# Substitutions in a nanobody designed against a DUF3019 protein

The target is a DUF3019 domain-containing protein from Pseudoalteromonas xiamenensis.

Target sequence: MSFKWIPTKIWVLSLFILPQAKADNTSLSVSDPLFEVQPNICVALREGRPCYTEVTFQWQSPEASSYCIRNTETEQLIGCWENQLKTLIWFEFNETETQSYELINQQSGHTVATAEIQVQWVYTNRQKKRRWRLF

Starting nanobody (numbered sequentially, as is the target): QVQLVESGGGLVQAGGSLRLSCVVSGSTSNIKLAGWYRQAPGKQRELVAAILSGGTTNYVDSVKGRFTISKDNAKKTVYLQMNSLKPEDTADYFCNLQKPGRIVYEVWGQGTQVTVSS

Computed backbone of the complex, before any changes:
Amino acid sequence: MSFKWIPTKIWVLSLFILPQAKADNTSLSVSDPLFEVQPNICVALREGRPCYTEVTFQWQSPEASSYCIRNTETEQLIGCWENQLKTLIWFEFNETETQSYELINQQSGHTVATAEIQVQWVYTNRQKKRRWRLF
Amino acid sequence: QVQLVESGGGLVQAGGSLRLSCVVSGSTSNIKLAGWYRQAPGKQRELVAAILSGGTTNYVDSVKGRFTISKDNAKKTVYLQMNSLKPEDTADYFCNLQKPGRIVYEVWGQGTQVTVSS
Repeated sequence: MSFKWIPTKIWVLSLFILPQAKADNTSLSVSDPLFEVQPNICVALREGRPCYTEVTFQWQSPEASSYCIRNTETEQLIGCWENQLKTLIWFEFNETETQSYELINQQSGHTVATAEIQVQWVYTNRQKKRRWRLF
Repeated sequence: QVQLVESGGGLVQAGGSLRLSCVVSGSTSNIKLAGWYRQAPGKQRELVAAILSGGTTNYVDSVKGRFTISKDNAKKTVYLQMNSLKPEDTADYFCNLQKPGRIVYEVWGQGTQVTVSS
């Protein structure tokens, strides 16, 4: 039960989150809808400051269905739409941290896809947290 | 209240052109996205094109290079220029607007019919 892998895994987990956002595209061809947000990255100058961008959510389903979009972290509802194959939804993103969004089948309540808007910084608080980095 | 009235549909031969207009009545100050959707007979409604308030556009692949969405803020009108029309473009075309709110607020028009004959 060694944790010497944890610091490397934390960095890999950050990169792993990015590939998982791309992996949402691989569910296109079957029963799962395509769910995307663009842009999916918001760059702020300094960590802890709000990052503002306007984005569009898009889904495409092989069969018309009713879906809702919800923020996974806050559980705030973005909206719900009925019986559409493909739609584009405007949304204002204004957060200090990376947020995940889920596409929920309205009838079943199941999450059928996820999308992520990453918040990245030019300057991080790592200088103050130098003792936490890989020594 | 915001209301949408589409016009410009009709019958046209394949290869022809039409321009759809969507006239917005009511306040337009908070419109963030305008779009055109279509519904072919026996099919569900699907996005065709959208334009954001900042001017960024989005198109489905089947219309890229043939259709152009635009807006005229002074005339409160959203346009869809449709060139090189094909029989598969035959549908009812609907205007859609999105505004801010506690959740995203949408307004739909009544639709205008486009028929493309071969």

All structures and outcomes here are computed, and none has been confirmed by experiment.

## Trial 1: Positions 32 and 58

Lys32Leu + Asn58Gln is predicted to weaken binding greatly. In the starting design, Lys32 in CDR1 rests against target Trp90, and Asn58 in CDR2 against target Leu88. Leucine removes a charge and glutamine lengthens an amide side chain, but the variant has no reliable binding pose, so neither effect can be traced. The starting nanobody remains the working design.

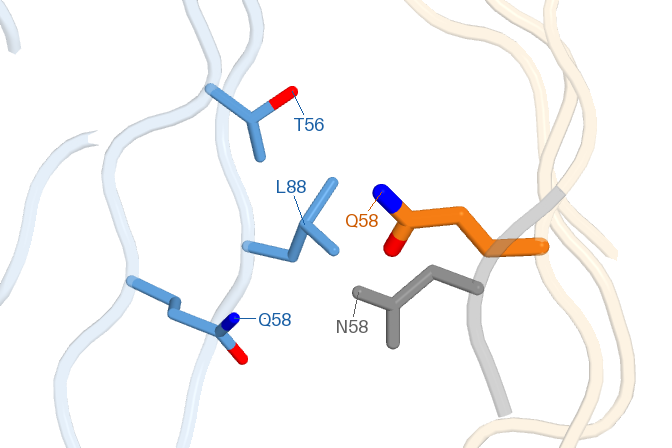
Asn58Gln near target Thr56, Gln58 and Leu88, with the old side chain gray, the new one orange and target residues blue. Each close-up shows one of several predicted models, with close polar atoms joined by dashes; the description keeps to bonds found in a majority of the models.

## Trial 2: Positions 50 and 106

Ala50Leu + Glu106Trp is strongly disfavored by the calculation. Ala50 in CDR2 only grazes target Leu88, while Glu106 in CDR3 hydrogen-bonds to target Trp81. Both replacements add bulk, and tryptophan lacks the carboxylate that accepts this bond. Either could matter, but no dependable pose emerges. Neither substitution is kept.

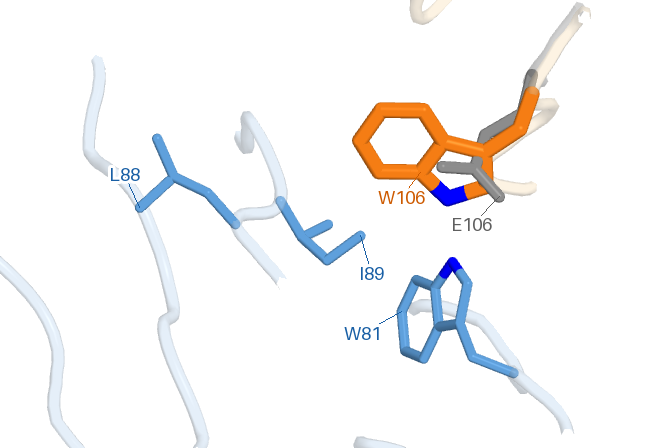
Glu106Trp overlaid on the earlier pose, with target Trp81, Leu88 and Ile89.

## Trial 3: Positions 32 and 106

Lys32Val + Glu106Trp scores far below the working design and is discarded. Short, branched valine may not reach target Trp90 as lysine does, and the acceptor for target Trp81 is again removed. With the binder's placement uncertain, both explanations remain inferences.

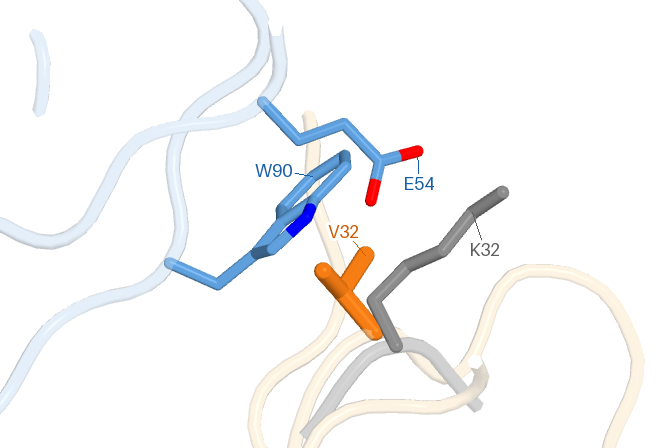
Lys32Val overlaid on the earlier pose, with target Glu54 and Trp90.

## Trial 4: Positions 31 and 58

With Ile31Val + Asn58Tyr, predicted binding is improved. Position 31 in CDR1 has no persistent target contact before or after. Tyr58 keeps asparagine's contact with target Leu88 and adds both packing and a hydrogen bond with target Thr56. A broad ring plausibly covers these strand residues better than a small amide, although the two substitutions are not tested separately. Both enter the working design.

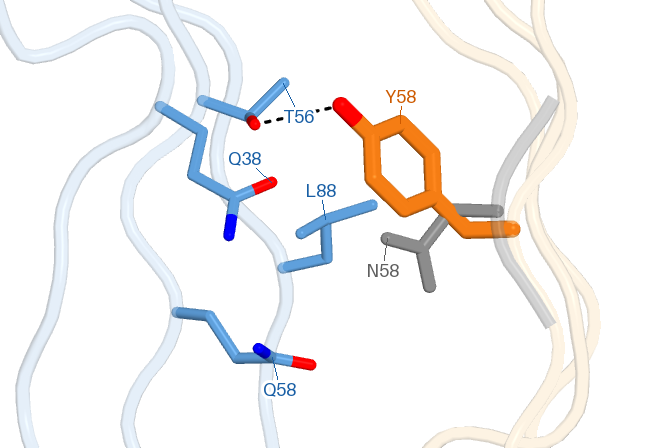
Asn58Tyr with target Gln38, Thr56, Gln58 and Leu88.

## Trial 5: Positions 33, 102 and 106

Leu33Gln + Arg102Lys + Glu106Lys is predicted to be highly deleterious. Leu33 in CDR1 lies against target Leu88 and Trp90, a nonpolar surface that should suit glutamine less well. Arg102 in CDR3 only brushes target Gln76 and Leu77, and lysine at 106 cannot accept a hydrogen bond from target Trp81. The variant yields no trustworthy pose and is dropped.

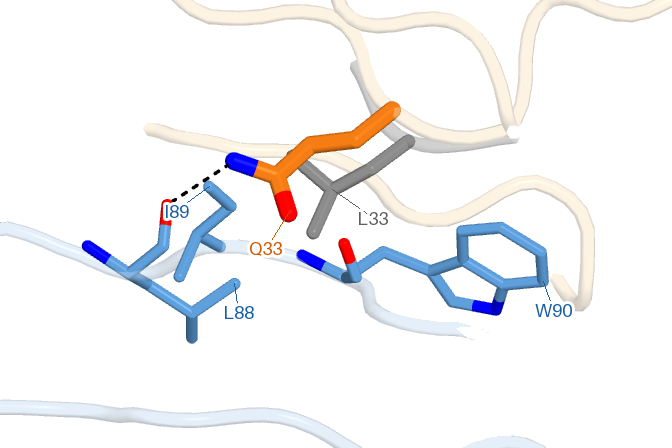
Leu33Gln with target Leu88, Ile89 and Trp90.

## Trial 6: Positions 58 and 103

The calculation strongly disfavors Tyr58Thr + Ile103Leu. Threonine gives up the ring that spans target Thr56 and Leu88. In CDR3, leucine merely changes the branching of a side chain that packs against target Ile78. Losing the ring is the larger chemical change, but there is no reliable pose to show its effect. The working design stays the same.

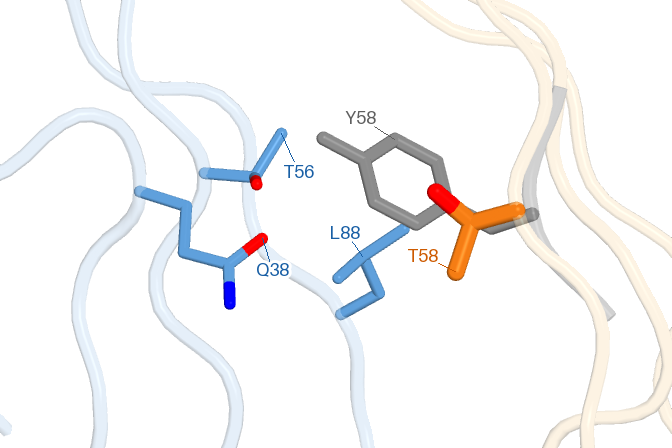
Tyr58Thr with target Gln38, Thr56 and Leu88.

## Trial 7: Positions 54 and 103

Gly54Ser + Ile103Leu is predicted to strengthen binding, and both are carried forward. Position 54 in CDR2 makes no lasting contact as either residue. Leu103 trades packing on target Ile78 for glancing contacts with Leu77, Ile78 and Gly79.

These local changes do not explain the gain, which may come from the framework: binder Tyr37 now meets target Gln84, and binder Glu46 meets target Leu85. Since Leu103 is tolerated here, Tyr58Thr is the likelier cause of the loss in trial 6.

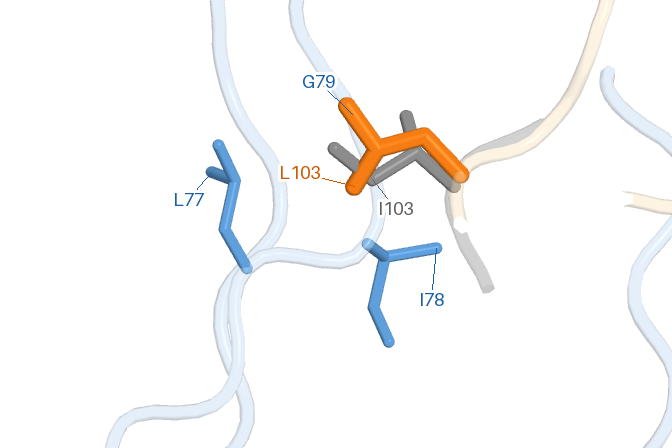
Ile103Leu with target Leu77, Ile78 and Gly79, the old binder overlaid on the new pose.

## Trial 8: Positions 58, 99 and 103

Tyr58Phe + Lys99Phe + Leu103Arg scores above the working design and replaces it. Tyr58 has by now lost its steady contact with target Thr56, and phenylalanine preserves the packing on target Leu88, suggesting that the hydroxyl is dispensable. Phe99 in CDR3 lightly touches target Trp90, where lysine had no steady partner. Arg103 packs against target Leu77, presumably using its long aliphatic stem.

Elsewhere, binder Arg45 gains a main-chain hydrogen bond with target Asn83, and the backbone of binder Arg102 bonds to target Gln76. Binder Tyr37 exchanges packing on target Gln84 for Thr87. No single substitution can be credited.

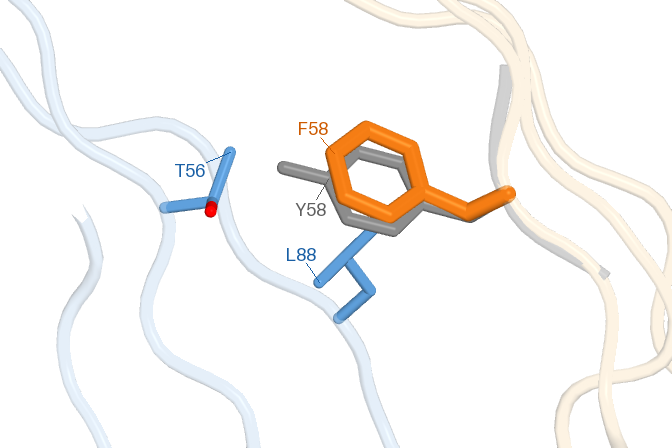
Tyr58Phe with target Thr56 and Leu88.

## Trial 9: Positions 52 and 58

Predicted binding is sharply reduced by Leu52Val + Phe58Trp. Shortening Leu52 in CDR2 leaves only a faint contact with target Thr56. Trp58 keeps target Leu88, reaches target Lys86 and Gln58, and hydrogen-bonds to the latter. However, binder Tyr37 loses its bond to the target Leu88 backbone, and binder Leu47 stops packing on target Lys86. The larger ring may gain contacts at the framework's expense, though valine could also be responsible. Neither is retained.

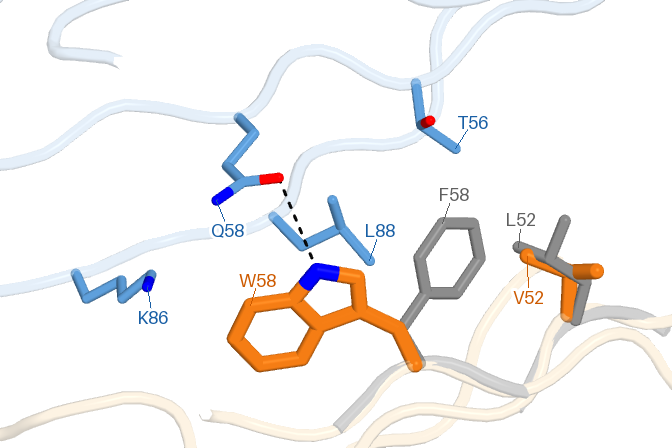
Phe58Trp + Leu52Val with target Thr56, Gln58, Lys86 and Leu88, the old binder overlaid on the new pose.

## Trial 10: Positions 32 and 102

Lys32Trp + Arg102His is predicted to weaken binding severely and is set aside. In the working design, Lys32 now forms a salt bridge with target Glu54 while also lying against Trp90. Tryptophan cannot supply that charge. Arg102 bonds to target Gln76 through its backbone, which histidine could in principle preserve, but the variant cannot be placed with confidence.

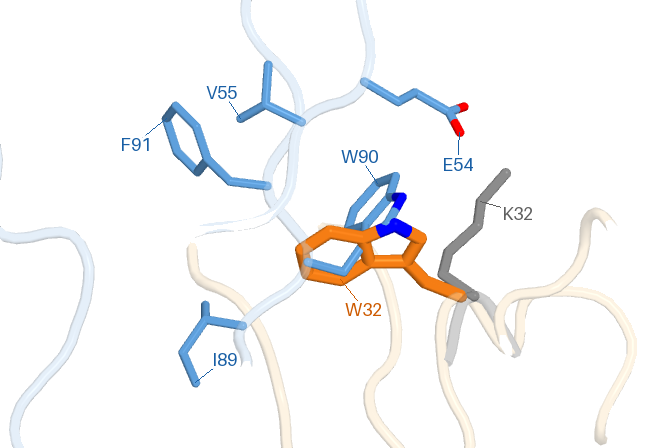
Lys32Trp overlaid on the earlier pose, with target Glu54, Trp90 and neighboring residues.

## Trial 11: Positions 32, 99 and 103

Lys32Glu + Phe99Asp + Arg103Tyr scores well below the working design, by a wide margin. Glutamate replaces the partner of target Glu54 with a like charge, and aspartate replaces the ring beside target Trp90 with another acid. Tyrosine puts a rigid ring where flexible Arg103 meets target Leu77. Repulsion is plausible, but no credible pose is available to check it. All three are dropped.

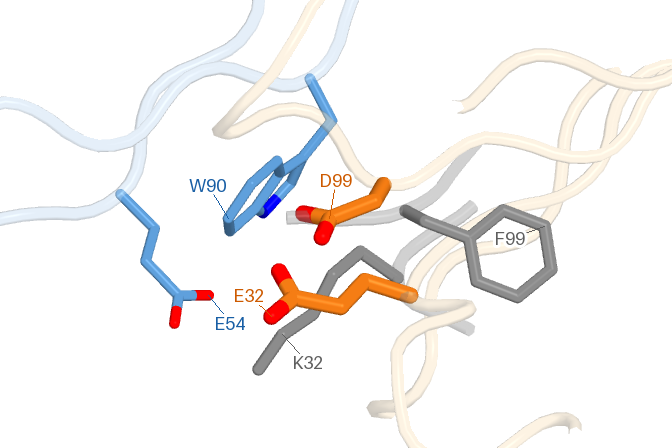
Lys32Glu + Phe99Asp overlaid on the earlier pose, with target Glu54 and Trp90.

## Trial 12: Positions 52, 103 and 104

Leu52Val + Arg103Lys + Val104Ile is heavily disfavored by the calculation. Val52 again scarcely reaches target Thr56, and Lys103 loses target Leu77. Val104 in CDR3 forms a main-chain hydrogen bond with target Ile78 and nestles among Ile78, Trp81 and Ile89, whereas isoleucine keeps only Ile89.

The pose shifts, costing binder Tyr37, Gln44 and Arg45 contacts with target Thr87, Gln84 and Asn83, respectively. Chemically conservative substitutions can together disturb a whole interface, and these are not kept.

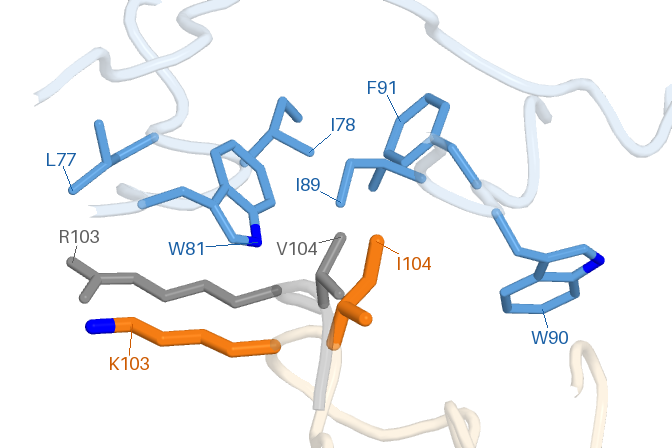
Val104Ile + Arg103Lys with target Leu77, Ile78, Trp81, Ile89 and nearby aromatic residues.

## Trial 13: Positions 33 and 58

For Leu33Ile + Phe58Ser, predicted binding is greatly reduced. Ile33 retains target Trp90 but loses Leu88, and small Ser58 makes no steady contact. Target Leu88 thus loses two nonpolar partners at once, a likely reason for the decline. Binder Tyr37 also loses its bond to that residue's backbone, and binder Leu52 its packing on target Thr56. The working design is unchanged.

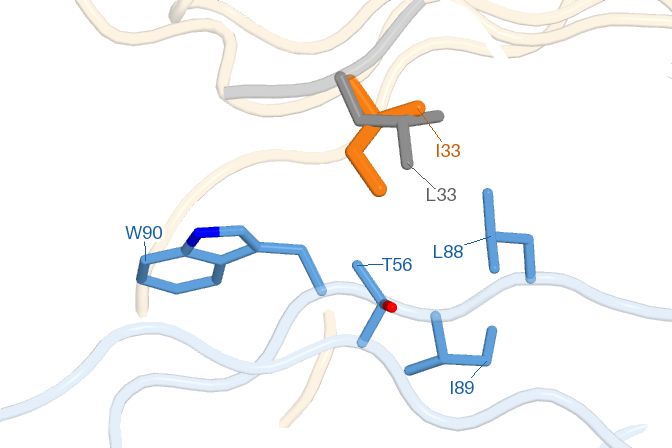
Leu33Ile with target Thr56, Leu88, Ile89 and Trp90.

## Trial 14: Positions 32, 33 and 106

The calculation predicts Lys32Arg + Leu33Glu + Glu106Ser to be very deleterious. Arginine could still pair with target Glu54, but Glu33 brings a charge to the nonpolar surface of target Leu88 and Trp90, and Ser106 may be too short to reach target Trp81. Without a dependable pose, their contributions cannot be separated. None is carried forward.

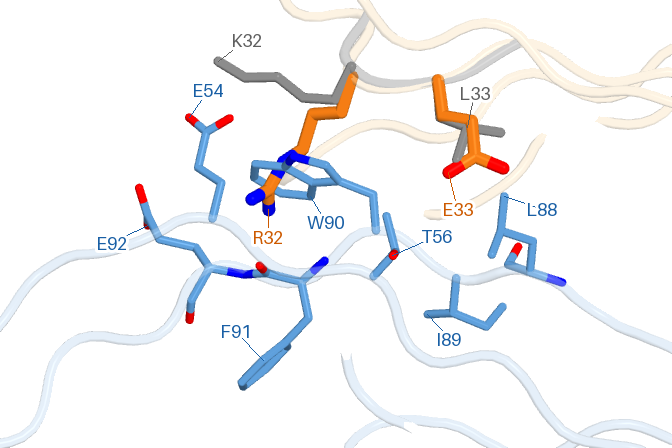
Lys32Arg + Leu33Glu overlaid on the earlier pose, with target Glu54, Leu88, Trp90 and surrounding residues.

## Trial 15: Positions 99, 100 and 103

Phe99Asp + Pro100Lys + Arg103Lys scores far below the working design and is not adopted. Lys100 keeps proline's contact with target Trp90 and adds a salt bridge to target Glu92. However, Asp99 loses the light contact with Trp90, and Lys103 loses target Leu77. Binder Gln44 and Val104 stop packing on target Gln84 and Ile78, respectively, and binder Arg45 loses its bond to target Asn83. The salt bridge apparently cannot offset these losses, and removing proline may also loosen CDR3.

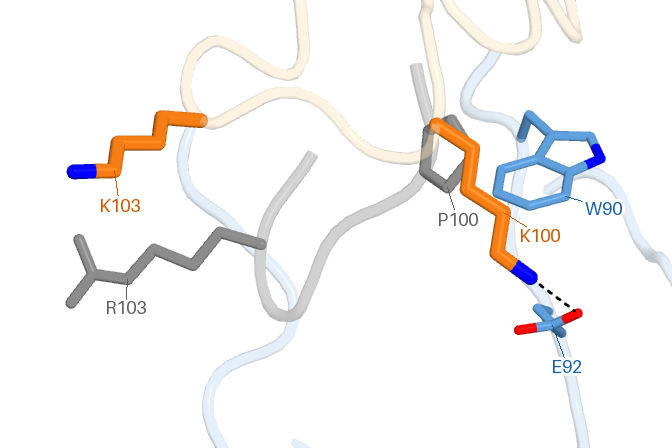
Arg103Lys + Pro100Lys with target Trp90 and Glu92, the old binder overlaid on the new pose.

## The resulting design

The best design is that of trial 8, carrying Ile31Val + Gly54Ser + Asn58Phe + Lys99Phe + Ile103Arg. It scores far above the starting nanobody, and its interface is predicted with confidence.

Final sequence: QVQLVESGGGLVQAGGSLRLSCVVSGSTSNVKLAGWYRQAPGKQRELVAAILSSGTTFYVDSVKGRFTISKDNAKKTVYLQMNSLKPEDTADYFCNLQFPGRRVYEVWGQGTQVTVSS

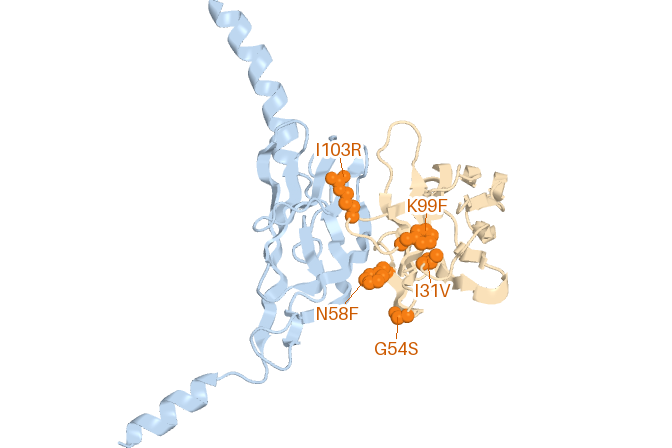
The final complex, with the target pale blue, the binder pale orange and the side chains that differ from the start as orange spheres.

## What this target wants from a binder

Because every trial combines substitutions, preferences at single positions are inferences. The predictions favor nonpolar cover for target Leu88 and Trp90, provided by binder Leu33, Leu47, Pro100 and a phenylalanine or tyrosine at 58. Binder Leu52 supplies the reach to target Thr56. They also favor lysine at 32 for target Glu54 and Trp90, glutamate at 106 for target Trp81, and compact valine at 104 among target Ile78, Trp81 and Ile89. Arginine at 103 contacts target Leu77 where lysine does not.

Hydrogen bonds to the target's backbone appear to hold this arrangement in register: binder Gln44, Arg45 and Leu47 bond along target Asn83 to Lys86, Tyr37 to Leu88, Gln98 to Leu88 and Trp90, and Val104 to Ile78.

The predictions disfavor variants that replace Lys32 or Glu106, make position 33 polar, shorten Leu52, or put a small residue or tryptophan at 58. Above all, they favor preserving the framework contacts, since a new hydrogen bond or salt bridge does not rescue the variants that lose several existing interactions.